# Substitutions in a nanobody against an MftR C-terminal domain-containing protein

The target was an MftR C-terminal domain-containing protein from Micrococcales.

Target sequence: MGSPVPQEVSDELKRVVERWQQLPLDHALSRMPLAREVVQALADRVSGSRGRSHTEVPDLGPAVVMDQLTVMVHDVFVTEPDADPTDVVTALSGIRKGL

Starting nanobody, numbered sequentially along the chain: QLQLVESGGGLVQAGGSMRLSCAASRNFLFGPMGWHRQAPGKQRELVAKIFFSRTDYADSVKGRFTISRDNTKNTVYLQMNSLKVEDTAVYYCAAHNGDDEPSYWGQGTQVTVSS

The predicted pose of the binder on its target:
């Protein structure tokens, strides 16, 4: 079964994760609010598309936040197969440039 | 395709306040958005930029201007307080599409501050 995530989104996500993994712990901690805000925005898009109320994504620290991002990106395209990849690439690029 | 429409500009006396709005044509925009301005004979300059809770301001407006974003309305605001004659300019809304430079611009709204 192939991934529902478009290639351009997958490529940018990989760049974000790789940049994150290279950060010293202090730096990763200082960027947690940015990462968490984007994860939360994607999660809210998913719950909104499903007609559900928004739920806070828990703060499980810098070692987990990129896995949470990866899951939320996947869930956007599962929930909205026709979503414009540019919207999600823009969010991911905004994280990468803020690291 | 993204369209940005500014509103709220006009004439205001020095010391006054004004709020600019920028409505985007699509929902769920996640990229940085911001305001730039261009006074006659000068280069366009960044005034304020917002990406989620991160904000950046030009030094000349810090403490006087506040950028904010209402995701439910796809709208970015610029609250301008303690306005000065030197704030007179055309103010442009801008949005980024993955790049360092803005990819989309509004047509601009004139702000004129009179003494």
């Amino acid at each position: 079964m192939g991934s529902p995530v478009p290639q351009e989104v997958s490529d940018e996500l990989k760049r974000v994760v790789e940049r994150w993994q290279q950060l010293p712990l202090d730096h990763a901690l200082s960027r947690m609010p940015l990462a968490r805000e984007v994860v939360q925005a994607l999660a809210d898009r998913v719950s909104g598309s499903r007609g559900r109320s928004h739920t806070e994504v828990p703060d499980l620290g810098p070692a987990v936040v990129m896995d949470q991002l990866t899951v939320m990106v996947h869930d956007v395209f599962v929930t909205e197969p026709d979503a414009d990849p540019t919207d999600v690439v823009t969010a991911l690029s905004g994280i990468r440039k803020g690291l | 395709q993204l369209q940005l429409v500014e509103s709220g500009g006009g004439l205001v006396q020095a010391g006054g306040s004004m709020r600019l709005s920028c409505a985007a044509s699509r929902n769920f925009l996640f990229g940085p958005m911001g305001w730039h301005r261009q006074a006659p004979g000068k280069q366009r300059e960044l005034v304020a930029k917002i990406f989620f809770s991160r904000t950046d301001y030009a030094d000349s407006v810090k403490g006087r201007f506040t950028i904010s974003r209402d995701n439910t309305k796809n709208t970015v605001y610029l609250q301008m307080n303690s306005l000065k004659v030197e704030d007179t300019a055309v103010y442009y809304c801008a949005a980024h599409n993955g790049d360092d430079e803005p990819s989309y611009w509004g047509q601009g709204t004139q702000v004129t501050v009179s003494s």

All structures and effects on binding were computed rather than measured, and each outcome reflects how favorably a predicted interface was judged.

## L29I and G98H

With L29I in CDR1 and G98H in CDR3, the mutant was expected to be a much stronger binder than the starting nanobody. Position 29 stayed peripheral: leucine had grazed target Asp87, and isoleucine grazed target Ala41. His98 kept the glycine's backbone hydrogen bond to target Lys97, added others to Thr90 and Ser93, and rested against Val89. Elsewhere, binder Phe30 gained a main-chain hydrogen bond with target Ala91 and binder Phe51 reached target Val38, while binder Arg26 lost its salt bridge to target Asp84.

The new contacts suggested His98 as the larger contributor, but neither substitution was tested alone. Both were carried forward in the running best.

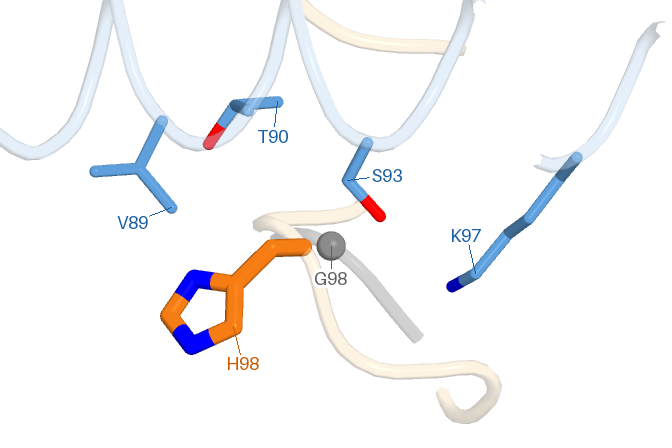
G98H beside target Val89, Thr90, Ser93 and Lys97, with the old side chain in gray, the new one in orange and target residues in blue. These views use one predicted model apiece and draw its polar contacts as dashes; the discussion ignores those that don't recur across predictions.

## R54L

Predicted binding was stronger with R54L in CDR2. Arginine had lain against target Gly98, and leucine kept that contact while also reaching target Leu34. A branched nonpolar side chain probably suited this spot by extending the hydrophobic patch around binder Phe51. This mutant became the running best.

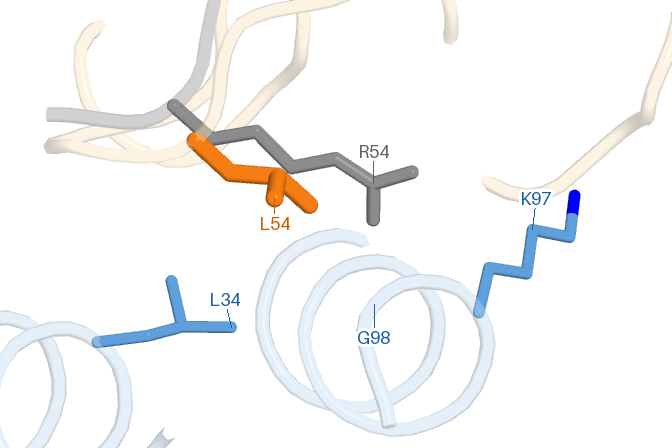
R54L with target Leu34, Lys97 and Gly98.

## D100W

The CDR3 substitution D100W weakened predicted binding relative to the running best. Tryptophan lay against target Gly94 and Lys97, but the aspartate's salt bridge to Lys97 was gone, as was the backbone hydrogen bond from binder His98 to that lysine. The added surface apparently did not repay these polar losses.

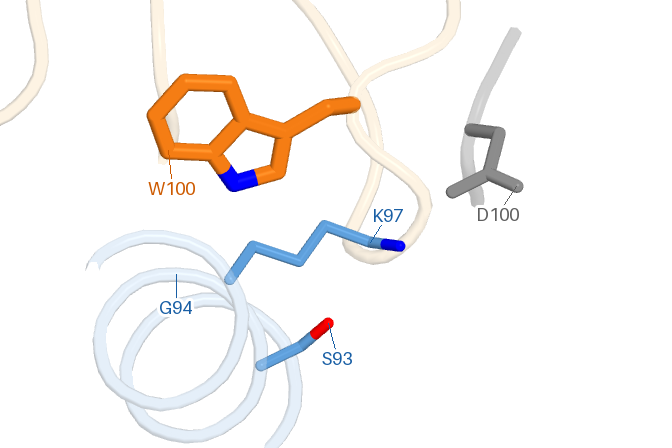
D100W with target Ser93, Gly94 and Lys97.

## D100E

D100E left predicted binding about the same. Glutamate formed the salt bridge to target Lys97 just as aspartate had. Taken with the tryptophan mutant, this suggested that negative charge mattered more here than exact side-chain length. The running best kept Asp100.

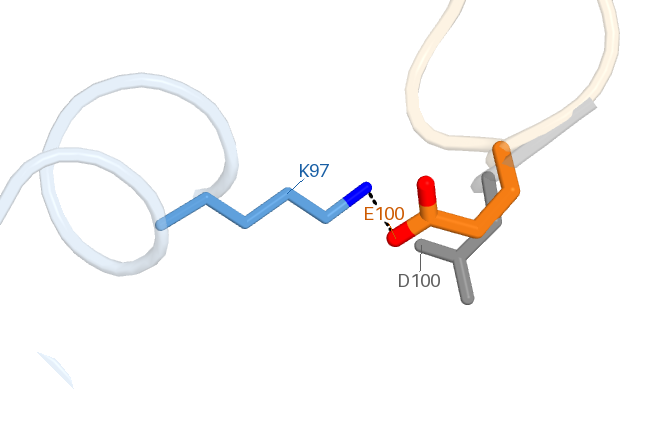
D100E with target Lys97.

## P32N

The P32N mutant was expected to bind about as well as the running best. Proline and asparagine alike only brushed target Thr90 from CDR1. Binder Asn97 gained contact with Thr90, while binder Phe30 lost its main-chain hydrogen bond with target Ala91, and these shifts may have offset each other. Pro32 was retained.

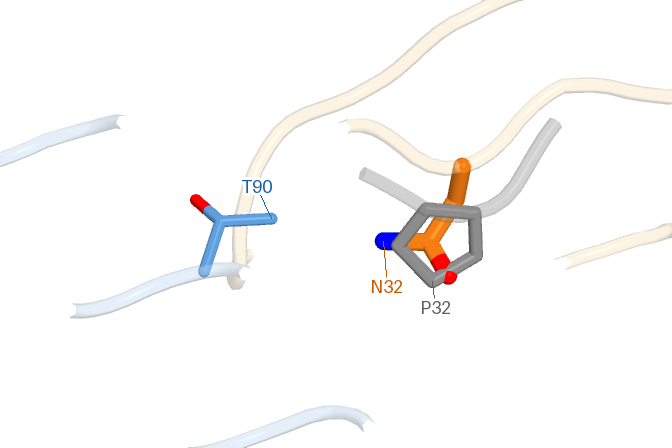
P32N with target Thr90.

## F51Y and H98G

Combining F51Y in CDR2 with H98G in CDR3 made predicted binding much weaker. Binder Phe51 had nestled among target Leu34, Val38, Ala91 and Gly94. Tyrosine lost Val38 but formed a hydrogen bond to the Ala91 backbone. Glycine at binder position 98 kept backbone hydrogen bonds to target Ser93 and Lys97, but gave up the one to Thr90 and the histidine's packing against Val89 and Thr90. Binder Asn97 gained a hydrogen bond to Thr90, and binder Phe30 lost touch with target Asp87.

A hydroxyl in a nonpolar site, the missing histidine, or both could have been responsible. Neither substitution was kept.

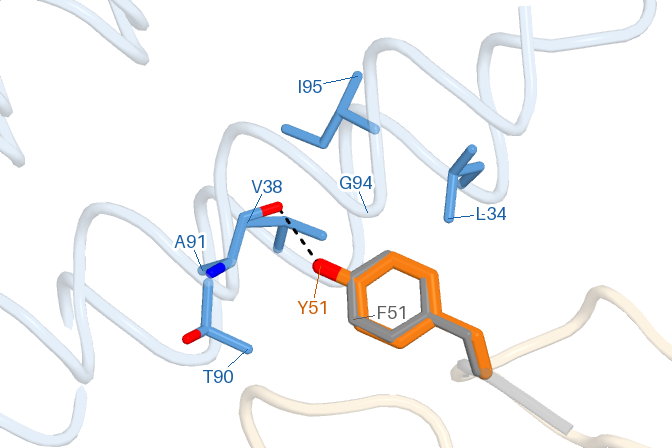
F51Y with target Leu34, Val38, Thr90, Ala91, Gly94 and Ile95.

## F51M

F51M was expected to give a far weaker binder than the running best. The mutant could not be placed reliably on the target, so its contacts offered no explanation. Phenylalanine had spanned the helical segments bearing target Leu34 and Ala91, and flexible methionine may have been a poor replacement for a flat, rigid ring there.

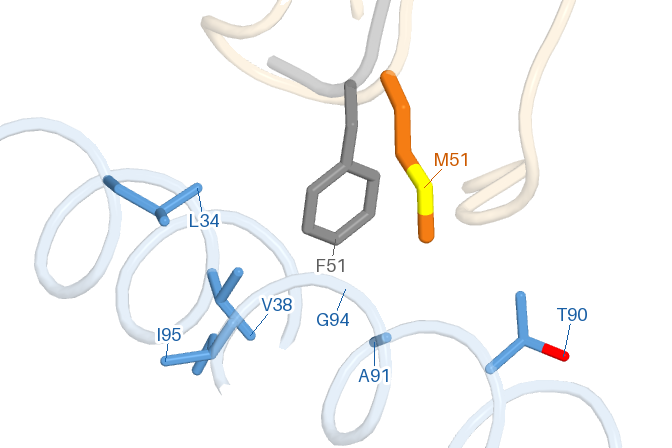
F51M with target Leu34, Val38, Thr90, Ala91, Gly94 and Ile95.

## F30L

Predicted binding was much weaker after F30L in CDR1. Phenylalanine had contacted target Ala41, Leu42, Arg45, Asp87 and Ala91, with a main-chain hydrogen bond to the last. Leucine retained only the packing against Ala91, and the salt bridge between binder Asp100 and target Lys97 also disappeared. The smaller side chain seemed unable to bridge the target's helices.

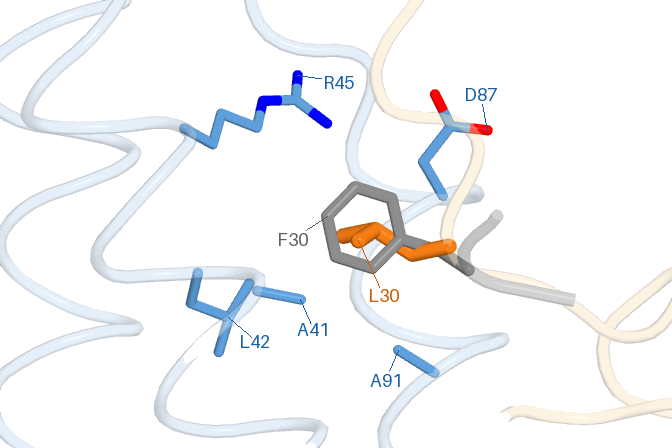
F30L with target Ala41, Leu42, Arg45, Asp87 and Ala91.

## S53K

The CDR2 mutant S53K was expected to be a much weaker binder. Serine had hydrogen-bonded to target Glu37 through both its backbone and its hydroxyl. Lysine kept the backbone bond and lay alongside Glu37, but formed no salt bridge despite the opposite charge. A short, well-placed hydrogen-bond donor appeared to be worth more than a nearby positive charge.

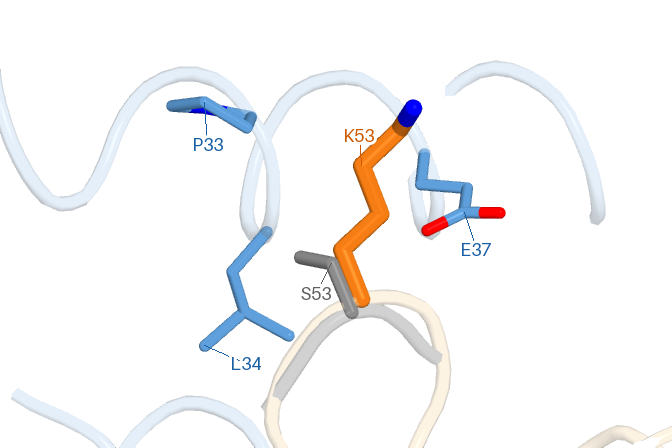
S53K with target Pro33, Leu34 and Glu37.

## F30I

With F30I, predicted binding was far weaker than for the running best. Isoleucine touched target Leu42 and Ala91 but lost Ala41, Arg45, Asp87 and the main-chain hydrogen bond. Binder Phe28 picked up contact with target Arg45, while binder Asp100 lost its salt bridge. As with leucine, hydrophobicity alone seemed insufficient without the ring's breadth.

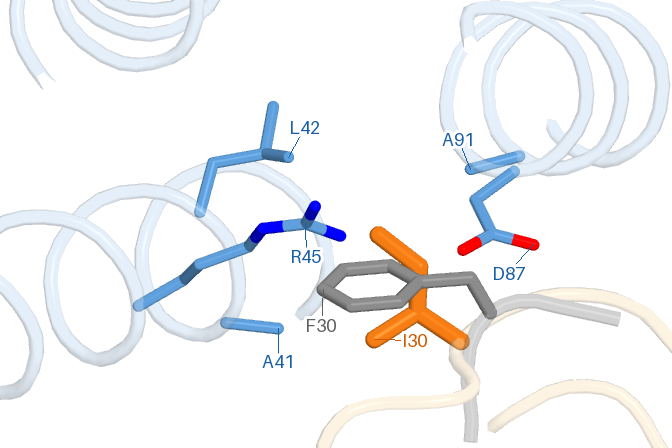
F30I with target Ala41, Leu42, Arg45, Asp87 and Ala91.

## F52K

F52K in CDR2 greatly weakened predicted binding. Phenylalanine had covered target Glu37, Val38 and Ala41, whereas the lysine mutant had no dependable modelled arrangement. Although Glu37 is acidic, this stretch of helix probably served as a packing surface that a charged chain covered poorly.

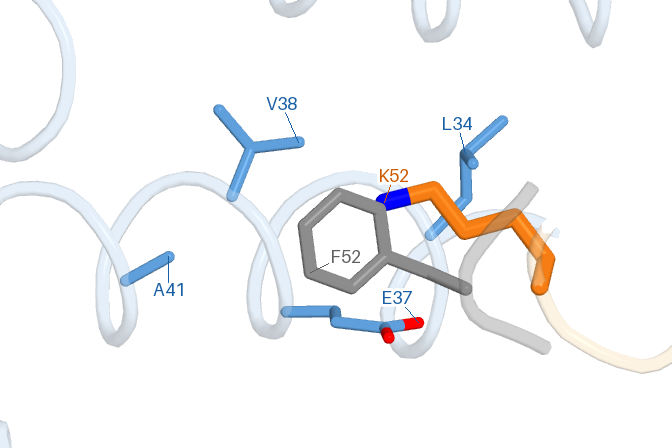
F52K with target Leu34, Glu37, Val38 and Ala41.

## S53M

A much weaker binder was expected from S53M. Methionine gained contact with target Pro33 and Leu34 and kept the backbone hydrogen bond to Glu37, but could not replace the bond made by the serine hydroxyl. Binder Phe28 reached target Arg45, and binder Phe30 lost its main-chain bond with target Ala91. Both replacements of Ser53 thus pointed to a need for its hydroxyl, its small size, or both.

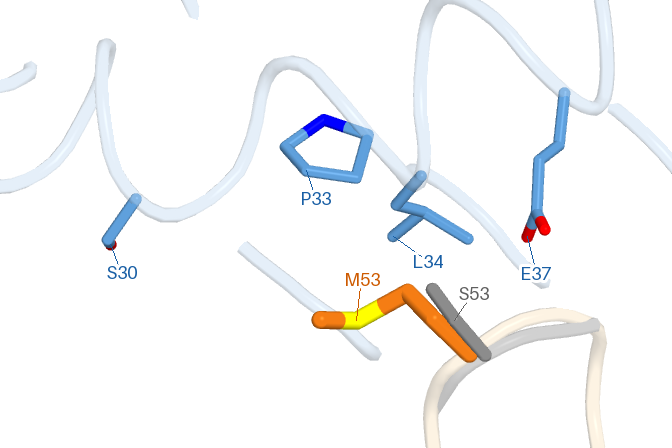
S53M with target Ser30, Pro33, Leu34 and Glu37.

## F52R

Predicted binding was far weaker for F52R. No trustworthy placement emerged to show what became of the ring's contacts with target Glu37, Val38 and Ala41. The result echoed the lysine mutant and suggested that a long cationic side chain could not stand in for phenylalanine.

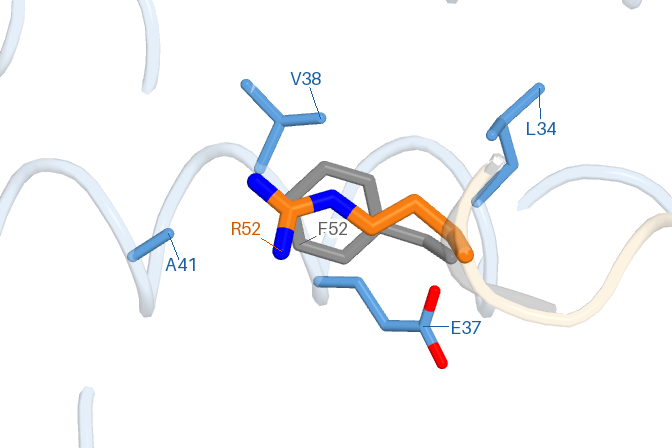
F52R with target Leu34, Glu37, Val38 and Ala41.

## G31Q and F52Y

The mutant pairing G31Q in CDR1 with F52Y was expected to bind much more weakly than the running best. Glutamine, like glycine, only skimmed target Thr90. Tyrosine kept contact with target Glu37 and Val38 but exchanged Ala41 for Leu34. Polar links were lost elsewhere, from binder Phe30 to target Ala91, binder His98 to target Thr90 and binder Asp100 to target Lys97. This mutant alone could not separate the effects of its substitutions.

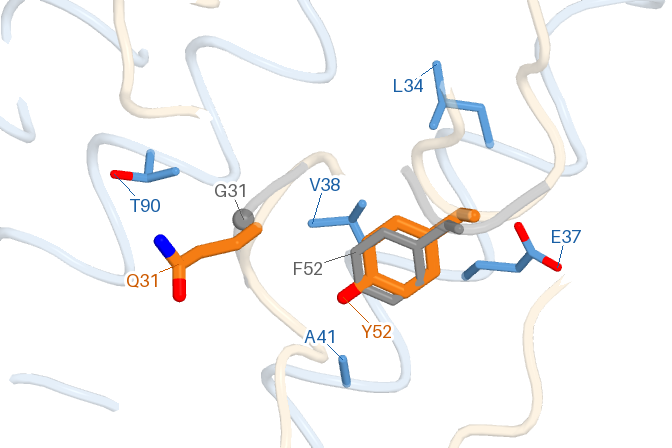
F52Y and G31Q with target Leu34, Glu37, Val38, Ala41 and Thr90.

## F52Y

On its own, F52Y made predicted binding much weaker, so G31Q was not needed for a large loss. Tyrosine met target Glu37, Val38 and Ala41 as phenylalanine had, and only the backbone hydrogen bond from binder His98 to target Thr90 disappeared. The contacts did not readily explain so large an effect, although the hydroxyl may have been costly to accommodate. Phe52 stayed in the running best.

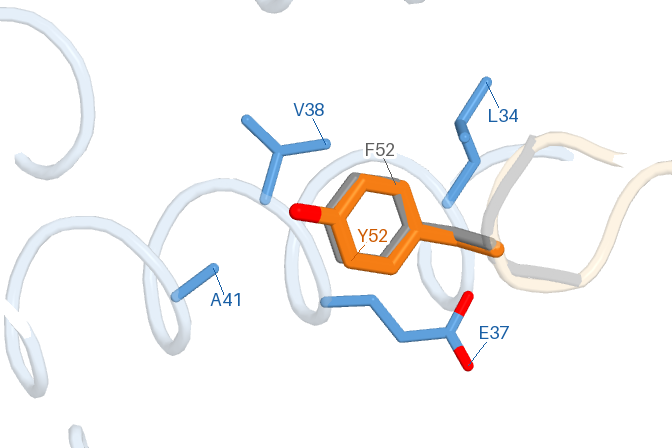
F52Y with target Leu34, Glu37, Val38 and Ala41.

## H96W

The CDR3 mutant H96W was expected to be a stronger binder than the running best, and it was adopted. Both histidine and tryptophan made only glancing contact with target Thr90, so direct contacts did not account for the gain. The larger ring might have supported the binding loops from within the nanobody.

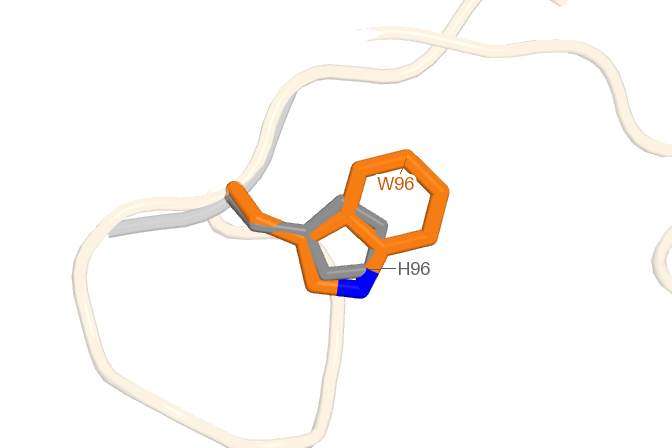
H96W, with no target residue close enough to be drawn.

## The best design and what the predictions favored

The best design overall carried L29I, R54L, H96W and G98H. Its interface was modelled with confidence, and it was expected to be a much stronger binder than the starting nanobody.

Final sequence: QLQLVESGGGLVQAGGSMRLSCAASRNFIFGPMGWHRQAPGKQRELVAKIFFSLTDYADSVKGRFTISRDNTKNTVYLQMNSLKVEDTAVYYCAAWNHDDEPSYWGQGTQVTVSS

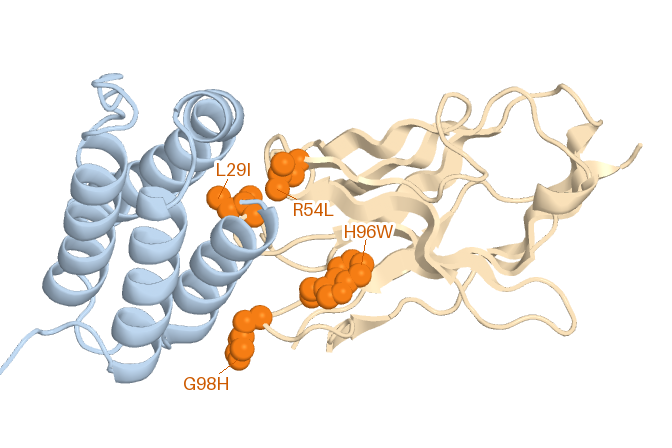
The whole final complex, with the target in pale blue, the binder in pale orange and side chains that differ from the start as orange spheres.

The predictions favored an aromatic core laid across the target's helices. Binder Phe30 spanned target Ala41, Leu42, Arg45, Asp87 and Ala91, binder Phe51 sat among target Leu34, Val38, Ala91, Gly94 and Ile95, and binder Phe52 covered target Glu37, Val38 and Ala41. Around this core, they favored serine at binder position 53 for hydrogen bonding to target Glu37, nonpolar leucine at 54 and either acidic residue at 100 to pair with target Lys97. Binder His98 lay along the helix bearing target Val89 and Thr90, though its benefit was seen only together with Ile29. Tryptophan was preferred at 96 for unclear reasons, and position 32 tolerated asparagine.

The predictions argued against smaller aliphatic residues at binder position 30, methionine at 51, cationic residues or even tyrosine at 52, long side chains at 53, and trading the charge at 100 for aromatic bulk.